# Side-chain substitutions in a nanobody against a YdhG-like protein

The target was a YdhG-like domain-containing protein from the Terrabacteria group.

Target sequence: MTTQEVDAWMDRYDNPKREVVQRVRHILLAADDRIDECIKWDTPTFLYKGNLASFYPNSLDHVTLVFHHGQRIPGKFSRLEDDGGERRIMRIASFEEAEELRDEIEEIVQAWIRLREGAASERVR

Starting nanobody, numbered sequentially along the chain: QWQLVESGGGLVQAGGSLRLSCTASGFTRRIAEMGWYRQTAGNEREWVAFIFIDGYTFYADSVKGRFTISRDNAKNTVYLQMNSLKPEDTAVYYCAAIVPRGKYDLDTRRRYWGQGTPVTVSS

In silico complex, binder last:
Amino acid sequence: MTTQEVDAWMDRYDNPKREVVQRVRHILLAADDRIDECIKWDTPTFLYKGNLASFYPNSLDHVTLVFHHGQRIPGKFSRLEDDGGERRIMRIASFEEAEELRDEIEEIVQAWIRLREGAASERVR
Amino acid sequence: QWQLVESGGGLVQAGGSLRLSCTASGFTRRIAEMGWYRQTAGNEREWVAFIFIDGYTFYADSVKGRFTISRDNAKNTVYLQMNSLKPEDTAVYYCAAIVPRGKYDLDTRRRYWGQGTPVTVSS
């Protein structure tokens, strides 16, 4: 059970932004019940038919959420930062900011799920 | 038909305590999180406390150490124990439930609200 691995990781995570990471994790999981979580690259990773996002856990003054295929996710998301490649990055400085970003994060999750459902539908054809 | 029913509000003197309850019924899908918001006249609702399905809790800074959120899974009920109440805690308190969207779910609503229960803390 991969949630147990993420719980254990969170228990060991000694960082001032631990509560913000936990809040963003809960927002992602509560957006859609098809979202799974596991540990990949020694960090919490969220997925549905491919890797949606992972935390980059090293910053002390903000949380970094990396969307591995962010370029492919349809929609306009003002808080996604372009890194010059396929990835997109969201930086979240506080619990309050995580709550402000909840709707945008939920929209990204839904757009990812639609993208992955569309890809699966195309294969069935 | 889903319901969120709050109770436990009322009038209390500063320094006193109240316990709010919210009972969820009629939900066909799991509730990932329950919590409490509060609202004063002319302002937006502000979050107070959340409890996630795994039991993890969060508290707004203004209530930490004074309020405790808990749940009773057998009764499908979440509680907010409010101690050391202050006049600035005066508000209408709303229960909220967050239900994840599912593959076959026609209802796209993710957040559900109770009717609110007023709390007045007199000085």
């Amino acid at each position: 059970m991969t949630t147990q691995e993420v719980d254990a990781w969170m228990d060991r995570y000694d960082n001032p932004k631990r509560e913000v990471v936990q809040r963003v994790r809960h927002i992602l999981l509560a957006a859609d019940d098809r979202i799974d979580e596991c540990i990949k690259w020694d960090t919490p990773t969220f997925l549905y038919k491919g890797n949606l996002a992972s935390f980059y856990p090293n910053s002390l003054d903000h949380v970094t959420l990396v969307f591995h295929h962010g370029q492919r996710i349809p929609g306009k998301f003002s808080r996604l930062e372009d890194d010059g490649g396929e990835r997109r990055i969201m930086r979240i400085a506080s619990f309050e900011e995580a709550e402000e970003l909840r709707d945008e994060i939920e929209e990204i999750v839904q757009a990812w799920i639609r993208l992955r459902e569309g890809a699966a539908s195309e294969r069935v054809r | 038909q889903w319901q969120l029913v709050e109770s436990g509000g009322g009038l209390v003197q500063a320094g006193g305590s109240l316990r709010l309850s919210c009972t969820a019924s009629g939900f066909t899908r799991r509730i990932a999180e329950m919590g409490w918001y509060r609202q004063t006249a002319g302002n937006e609702r502000e979050w107070v406390a959340f409890i996630f399905i795994d039991g993890y809790t969060f508290y707004a800074d203004s209530v930490k150490g004074r309020f405790t959120i808990s749940r009773d899974n057998a009764k499908n009920t979440v509680y907010l124990q409010m101690n050391s109440l202050k006049p600035e805690d005066t508000a209408v308190y709303y229960c909220a439930a967050i239900v994840p969207r599912g593959k076959y779910d026609l209802d796209t609503r993710r957040r559900y609200w109770g009717q609110g229960t007023p709390v007045t803390v007199s000085s």

All structures and binding changes described here were computed, not measured in the lab.

## Round 1: F58R

F58 in CDR2 lay against target Q22, R23, H26 and F95. For binding to the target, F58R was predicted to be strongly detrimental.

Arginine kept target F95 and formed a salt bridge with E19, but this apparently could not replace the ring's broad packing. The starting design remained the reference, the best design so far and the basis for the next round.

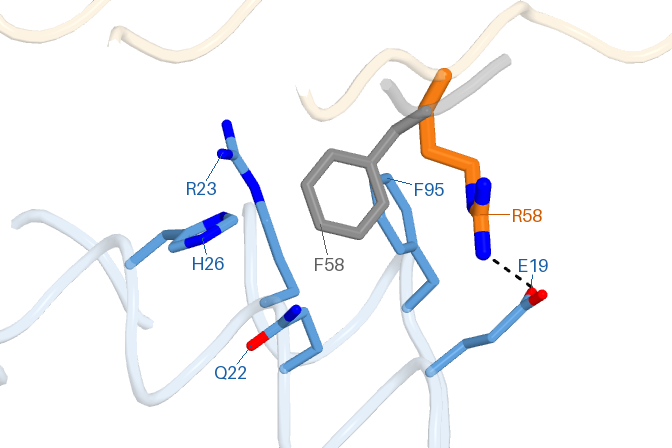
F58R beside target E19, Q22, R23, H26 and F95, with the old side chain gray, the new one orange and target residues blue. Each close-up shows one of several predicted models, with close polar atoms joined by dashes; some don't hold up in repeat predictions, and the text doesn't count them.

## Round 2: F52T+Y56V

In CDR2, F52 rested on target H26, while Y56 touched target E19, Q22 and H26 and hydrogen-bonded to E19. F52T+Y56V was expected to lower affinity sharply.

Both smaller residues still reached target H26, but position 56 lost E19, and binder F50 lost its target contacts. Removing the rings probably disturbed the neighboring packing, despite new salt bridges elsewhere.

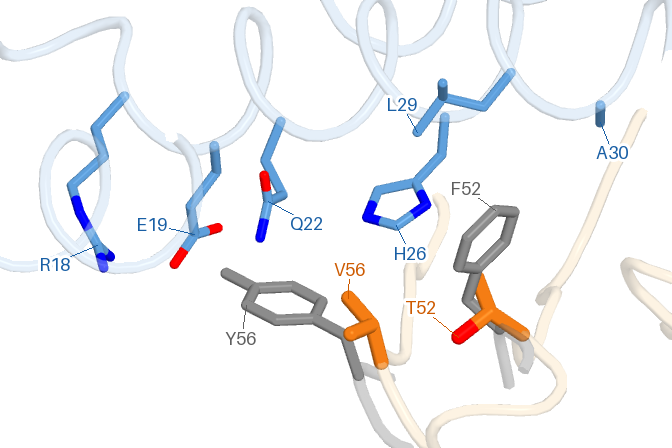
F52T+Y56V beside target R18, E19, Q22, H26, L29 and A30.

## Round 3: R110N

R110 in CDR3 touched target A31 and formed a salt bridge with target E106. Predicted binding by the R110N variant surpassed that of the reference, and it became the new reference.

Asparagine stayed against target E106 and hydrogen-bonded to the backbone of A30 and A31. A short amide that satisfies backbone groups may be worth more here than a flexible salt bridge.

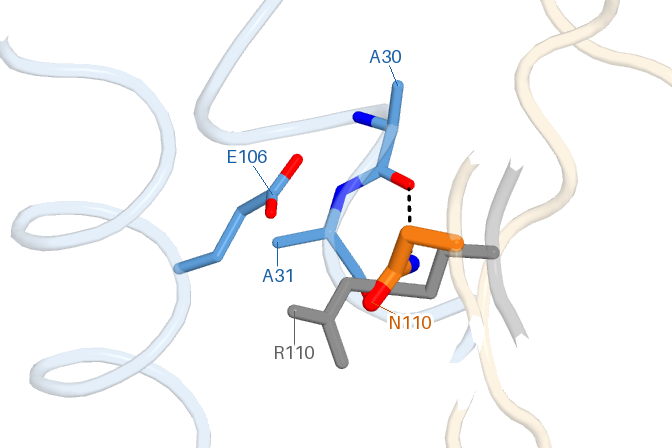
R110N beside target A30, A31 and E106.

## Round 4: Y56Q+N110I

Binder Y56 now hydrogen-bonded to target R18 and E19, and binder N110 to the target backbone. For binding, Y56Q+N110I was predicted to be detrimental.

Glutamine bonded to target Q22 instead, while isoleucine touched target A31 but could offer no side-chain hydrogen bond. Either change in polar contacts could have been responsible.

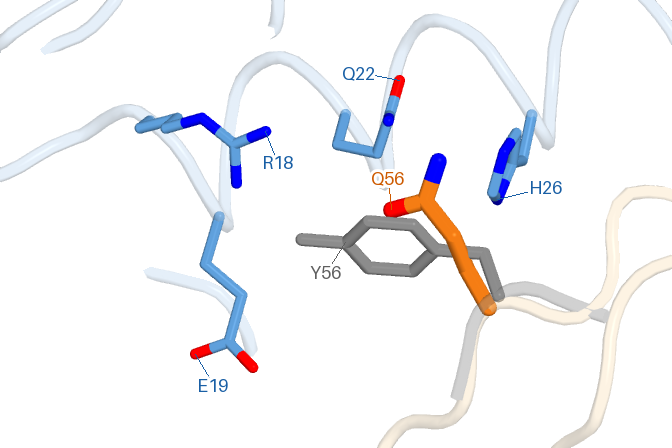
Y56Q beside target R18, E19, Q22 and H26.

## Round 5: D54Q+R101N+G102W

D54 in CDR2 sat near the like-charged target D7. In CDR3, R101 made backbone hydrogen bonds with target A31 and D33 and touched Q110, while binder G102 grazed target R34. D54Q+R101N+G102W was expected to lower affinity greatly.

The variant could not be placed reliably on the target. Tryptophan in place of glycine may have distorted the loop, but its effect was not isolated.

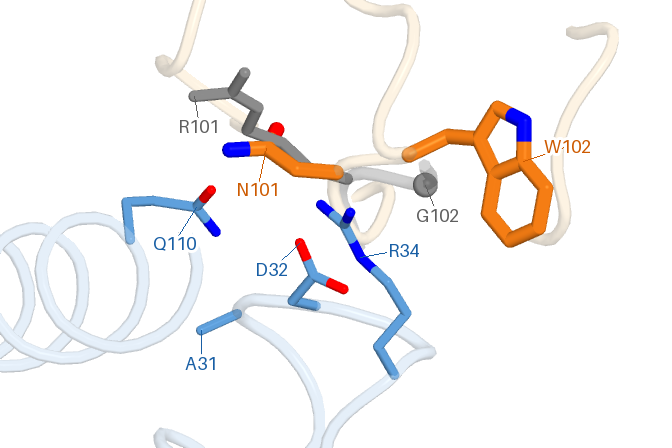
R101N+G102W beside target A31, D32, R34 and Q110.

## Round 6: F52H+K103Q

Binder F52 contacted target H26, and K103 in CDR3 lay along target R34. Modelled binding by the F52H+K103Q variant fell far behind that of the reference.

Both contacts survived, but binder A32, E33 and F50 lost their contacts with target A30, R102 and F95, respectively. The cost therefore seemed indirect, perhaps a shift in how the nanobody sat.

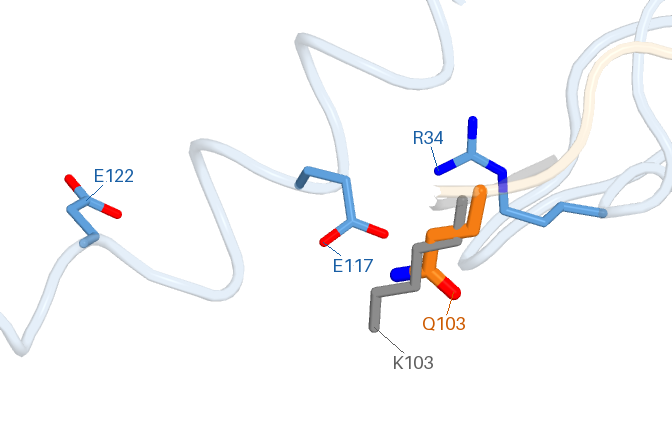
K103Q beside target R34, E117 and E122.

## Round 7: F52T+R101Y

Binder F52 met target H26, and binder R101 engaged target A31, D33 and Q110. For binding, F52T+R101Y was computed to be highly detrimental.

Both new residues preserved those contacts, but binder F50 again lost target R23, F95 and E99. The same loss in round 2 suggested that threonine at 52 supported the adjacent packing poorly.

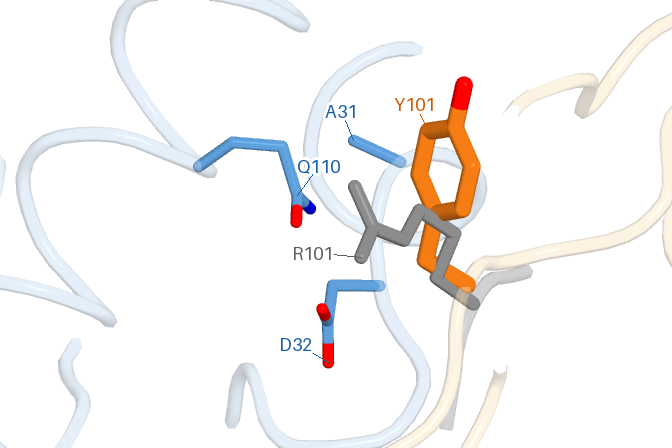
R101Y beside target A31, D32 and Q110.

## Round 8: F52R+G102L

Binder F52 leaned on target H26, whereas binder G102 scarcely reached target R34. F52R+G102L was expected to reduce affinity severely.

No dependable complex emerged. A charge among the aromatic residues or a bulky replacement for the loop glycine could each have interfered.

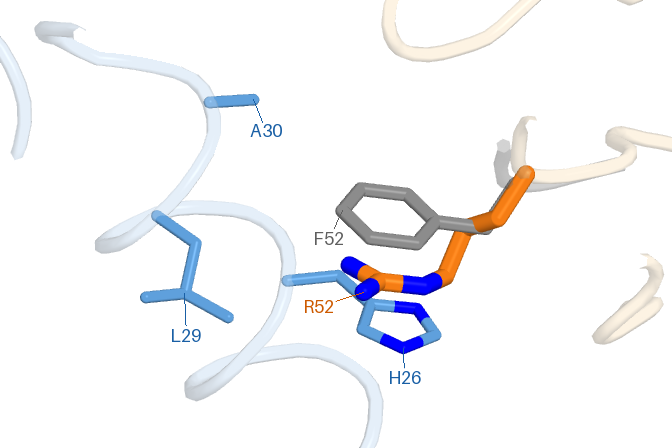
F52R laid onto the reference pose, beside target H26, L29 and A30.

## Round 9: E33H+Y56W+R101Y

E33 in CDR1 formed salt bridges with target R23 and R102. Binder Y56 bonded to target R18 and E19, and binder R101 to the target backbone. Predicted binding by the E33H+Y56W+R101Y variant trailed the reference by a wide margin.

Its position on the target was uncertain. Loss of the negative charge was a plausible cause, though inseparable from the other substitutions.

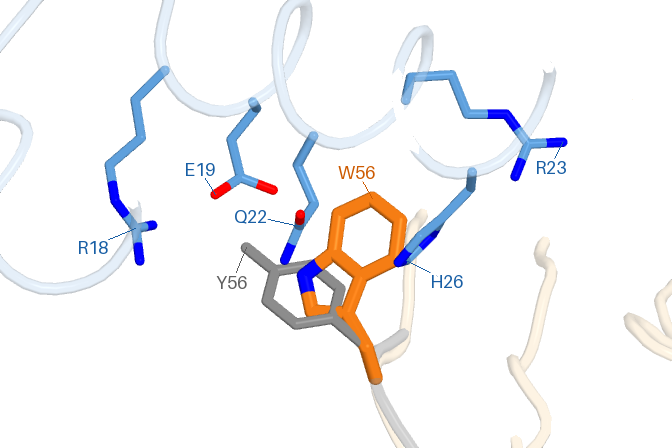
Y56W laid onto the reference pose, beside target R18, E19, Q22, R23 and H26.

## Round 10: F52H+P100A+G102S

P100 in CDR3 nestled against target A30, D32 and D33. Binder F52 touched target H26, and binder G102 brushed target R34. For binding, F52H+P100A+G102S was predicted to be very damaging.

The model gave no trustworthy arrangement. Proline and glycine both have unusual backbone preferences, so replacing them may have reshaped CDR3.

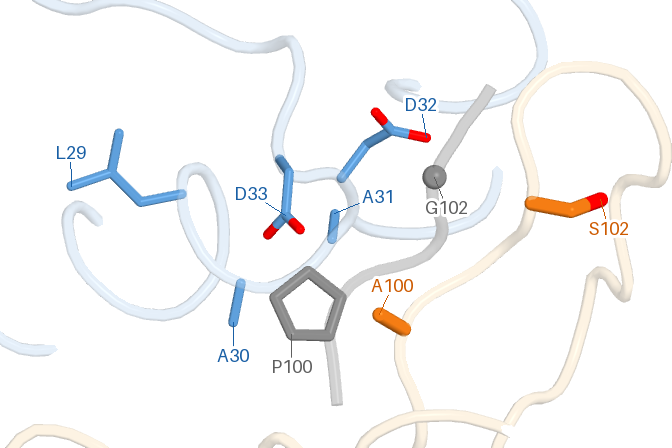
P100A+G102S beside target L29, A30, A31, D32 and D33.

## Round 11: R29G+I98V

In the reference, R29 in CDR1 had no persistent target contact, and I98 in CDR3 only skimmed target A30 and R102. R29G+I98V was expected to raise affinity, and both substitutions joined R110N in the reference.

Glycine made no lasting contact, and valine grazed target A30. Binder N110 exchanged its hydrogen bond to target A31 for one to E106, and binder E33 lost its bridge to target R102. These contacts did not clearly explain the gain.

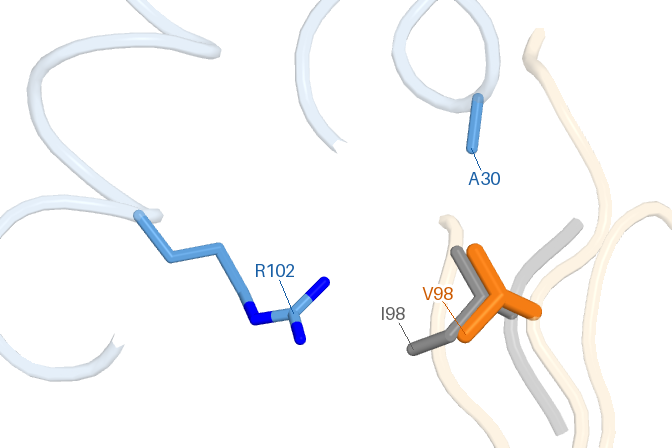
I98V beside target A30 and R102.

## Round 12: F50P+R101S

F50 in CDR2 covered target R23, F95 and E99, while binder R101 met target A31, D33 and Q110. Computed binding by the F50P+R101S variant lagged far behind that of the reference.

Proline hardly reached target R23 and F95. Serine kept the backbone bonds but lost target Q110. Replacing an aromatic ring with proline, which also suits β-strands poorly, was the likelier cause.

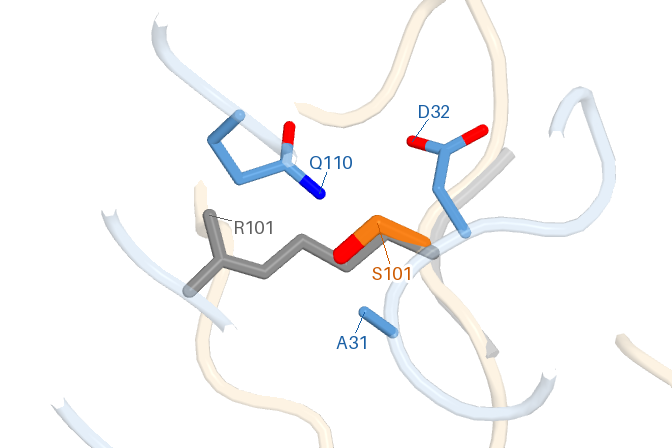
R101S beside target A31, D32 and Q110.

## Round 13: P100K+R111Q

Binder P100 fitted against target A30, D32 and D33, and R111 in CDR3 lay against target R102 despite their like charges. For binding, P100K+R111Q was predicted to be strongly detrimental.

Lysine lost target D32 and made no salt bridge, while glutamine largely withdrew from target R102. Lost packing or loop rigidity apparently outweighed both the relief of repulsion and binder E33's restored bridge to target R102.

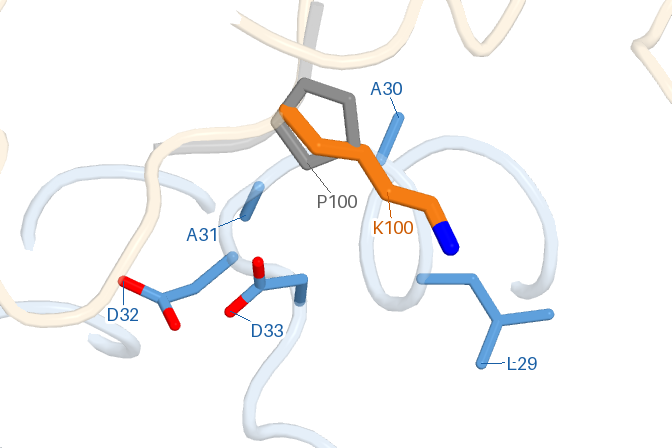
P100K beside target L29, A30, A31, D32 and D33.

## Round 14: F52Y+D54G+P100L

Binder F52 touched target H26, binder D54 lay near target D7, and binder P100 met target A30, D32 and D33. F52Y+D54G+P100L was expected to lower affinity steeply.

The binding mode was unresolved. The result fitted a need for proline at 100, although that position never changed alone.

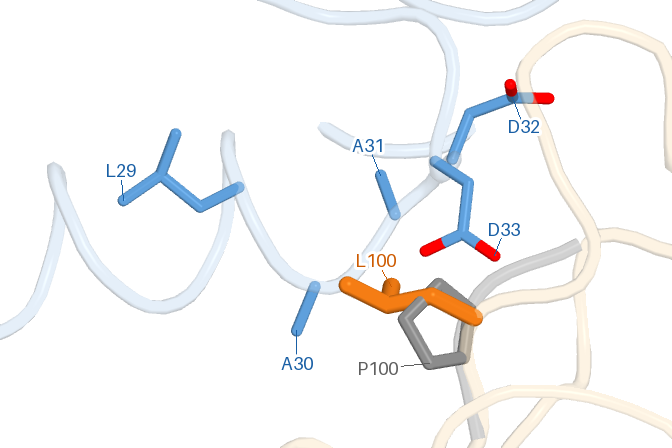
P100L laid onto the reference pose, beside target L29, A30, A31, D32 and D33.

## Round 15: R30Y+E33N

R30 in CDR1 lightly touched target L29 and D33, and binder E33 paired with target R23. Predicted binding by the R30Y+E33N variant fell far short of the reference.

No reliable placement was found. As in round 9, removing the acidic partner of target R23 was a reasonable but unproven explanation.

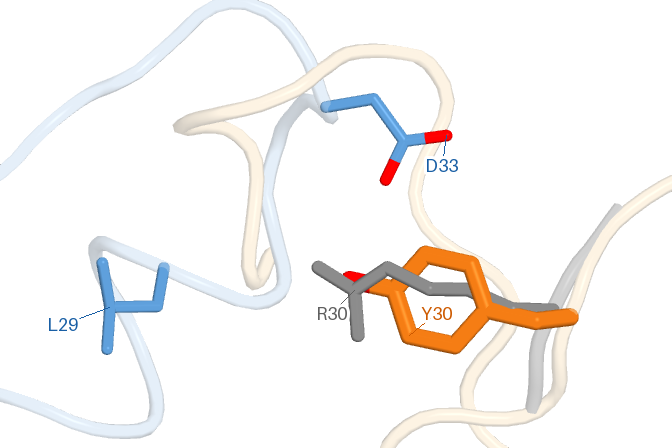
R30Y laid onto the reference pose, beside target L29 and D33.

## Round 16: G29R+K103R+N110R

Binder G29 had no stable contact, binder K103 lay on target R34, and binder N110 hydrogen-bonded to target A30 and E106. For binding, G29R+K103R+N110R was computed to be detrimental.

Binder R29 remained unengaged. Binder R103 gained a hydrogen bond to target Y48 and a salt bridge to E117, but approached the positive R34 and K49. Binder R110 bridged to target E106 and lost the backbone bond. Repulsion, or the reversal of earlier substitutions, may have outweighed the new bonds.

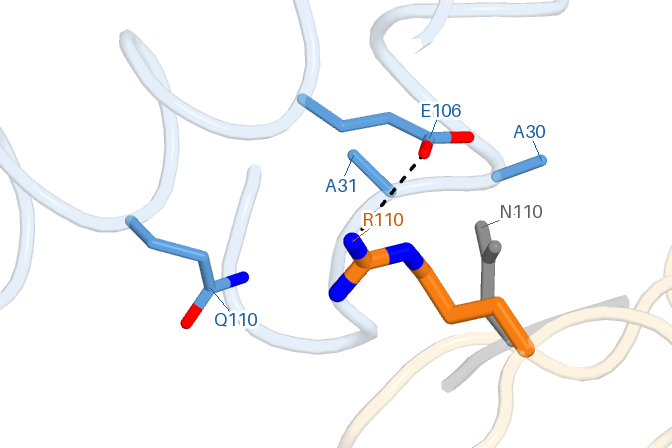
N110R beside target A30, A31, E106 and Q110.

## Round 17: F52W+R101S+L106T

Binder F52 rested on target H26, binder R101 engaged target A31, D33 and Q110, and L106 in CDR3 had no consistent contact. F52W+R101S+L106T was expected to raise affinity, and the variant became the reference.

Tryptophan spread across target H26, L29 and A30, and serine retained the backbone bonds. Binder T106 stayed unengaged, binder T108 took over the contact with target Q110, and binder A32 lost target A30. The larger ring probably helped, although its contribution was not isolated.

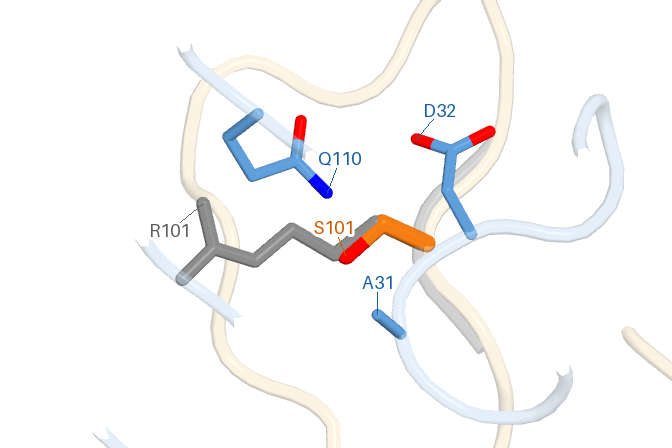
R101S beside target A31, D32 and Q110.

## R29G+F52W+I98V+R101S+L106T+N110 in place of R110

The round 17 variant was the best overall, with predicted binding far above that of the starting design.

Final sequence: QWQLVESGGGLVQAGGSLRLSCTASGFTGRIAEMGWYRQTAGNEREWVAFIWIDGYTFYADSVKGRFTISRDNAKNTVYLQMNSLKPEDTAVYYCAAVVPSGKYDTDTRNRYWGQGTPVTVSS

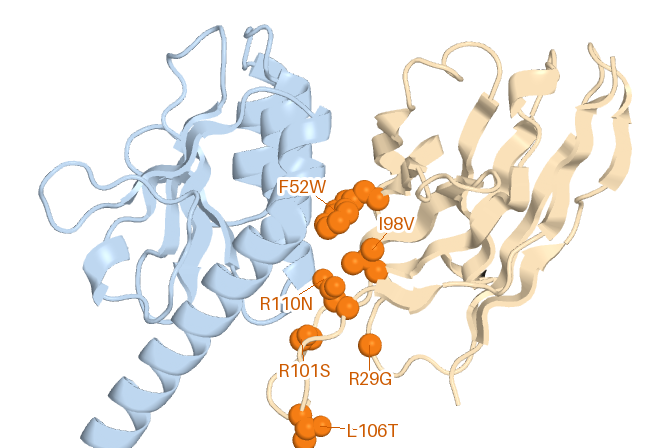
The final complex, with the target pale blue, the binder pale orange and side chains that differ from the start as orange spheres.

The predictions favored an aromatic CDR2 against the target's helices. Binder F50 and F58 covered the region around target R23 and F95, binder Y56 hydrogen-bonded to target E19, and binder W52 spanned target H26, L29 and A30. Beside these rings, they favored an acidic residue at binder position 33, facing target R23.

In CDR3, they favored proline at 100, glycine at 102 and a short amide at 110 that could reach the target backbone. Position 101 bonded through its own backbone and did not require arginine. Most of these preferences were inferred from combined substitutions.

The changes to avoid, on these predictions, were shrinking or charging the CDR2 rings, neutralizing binder E33, replacing the CDR3 proline or glycine, and trading close packing or backbone hydrogen bonds for extra salt bridges.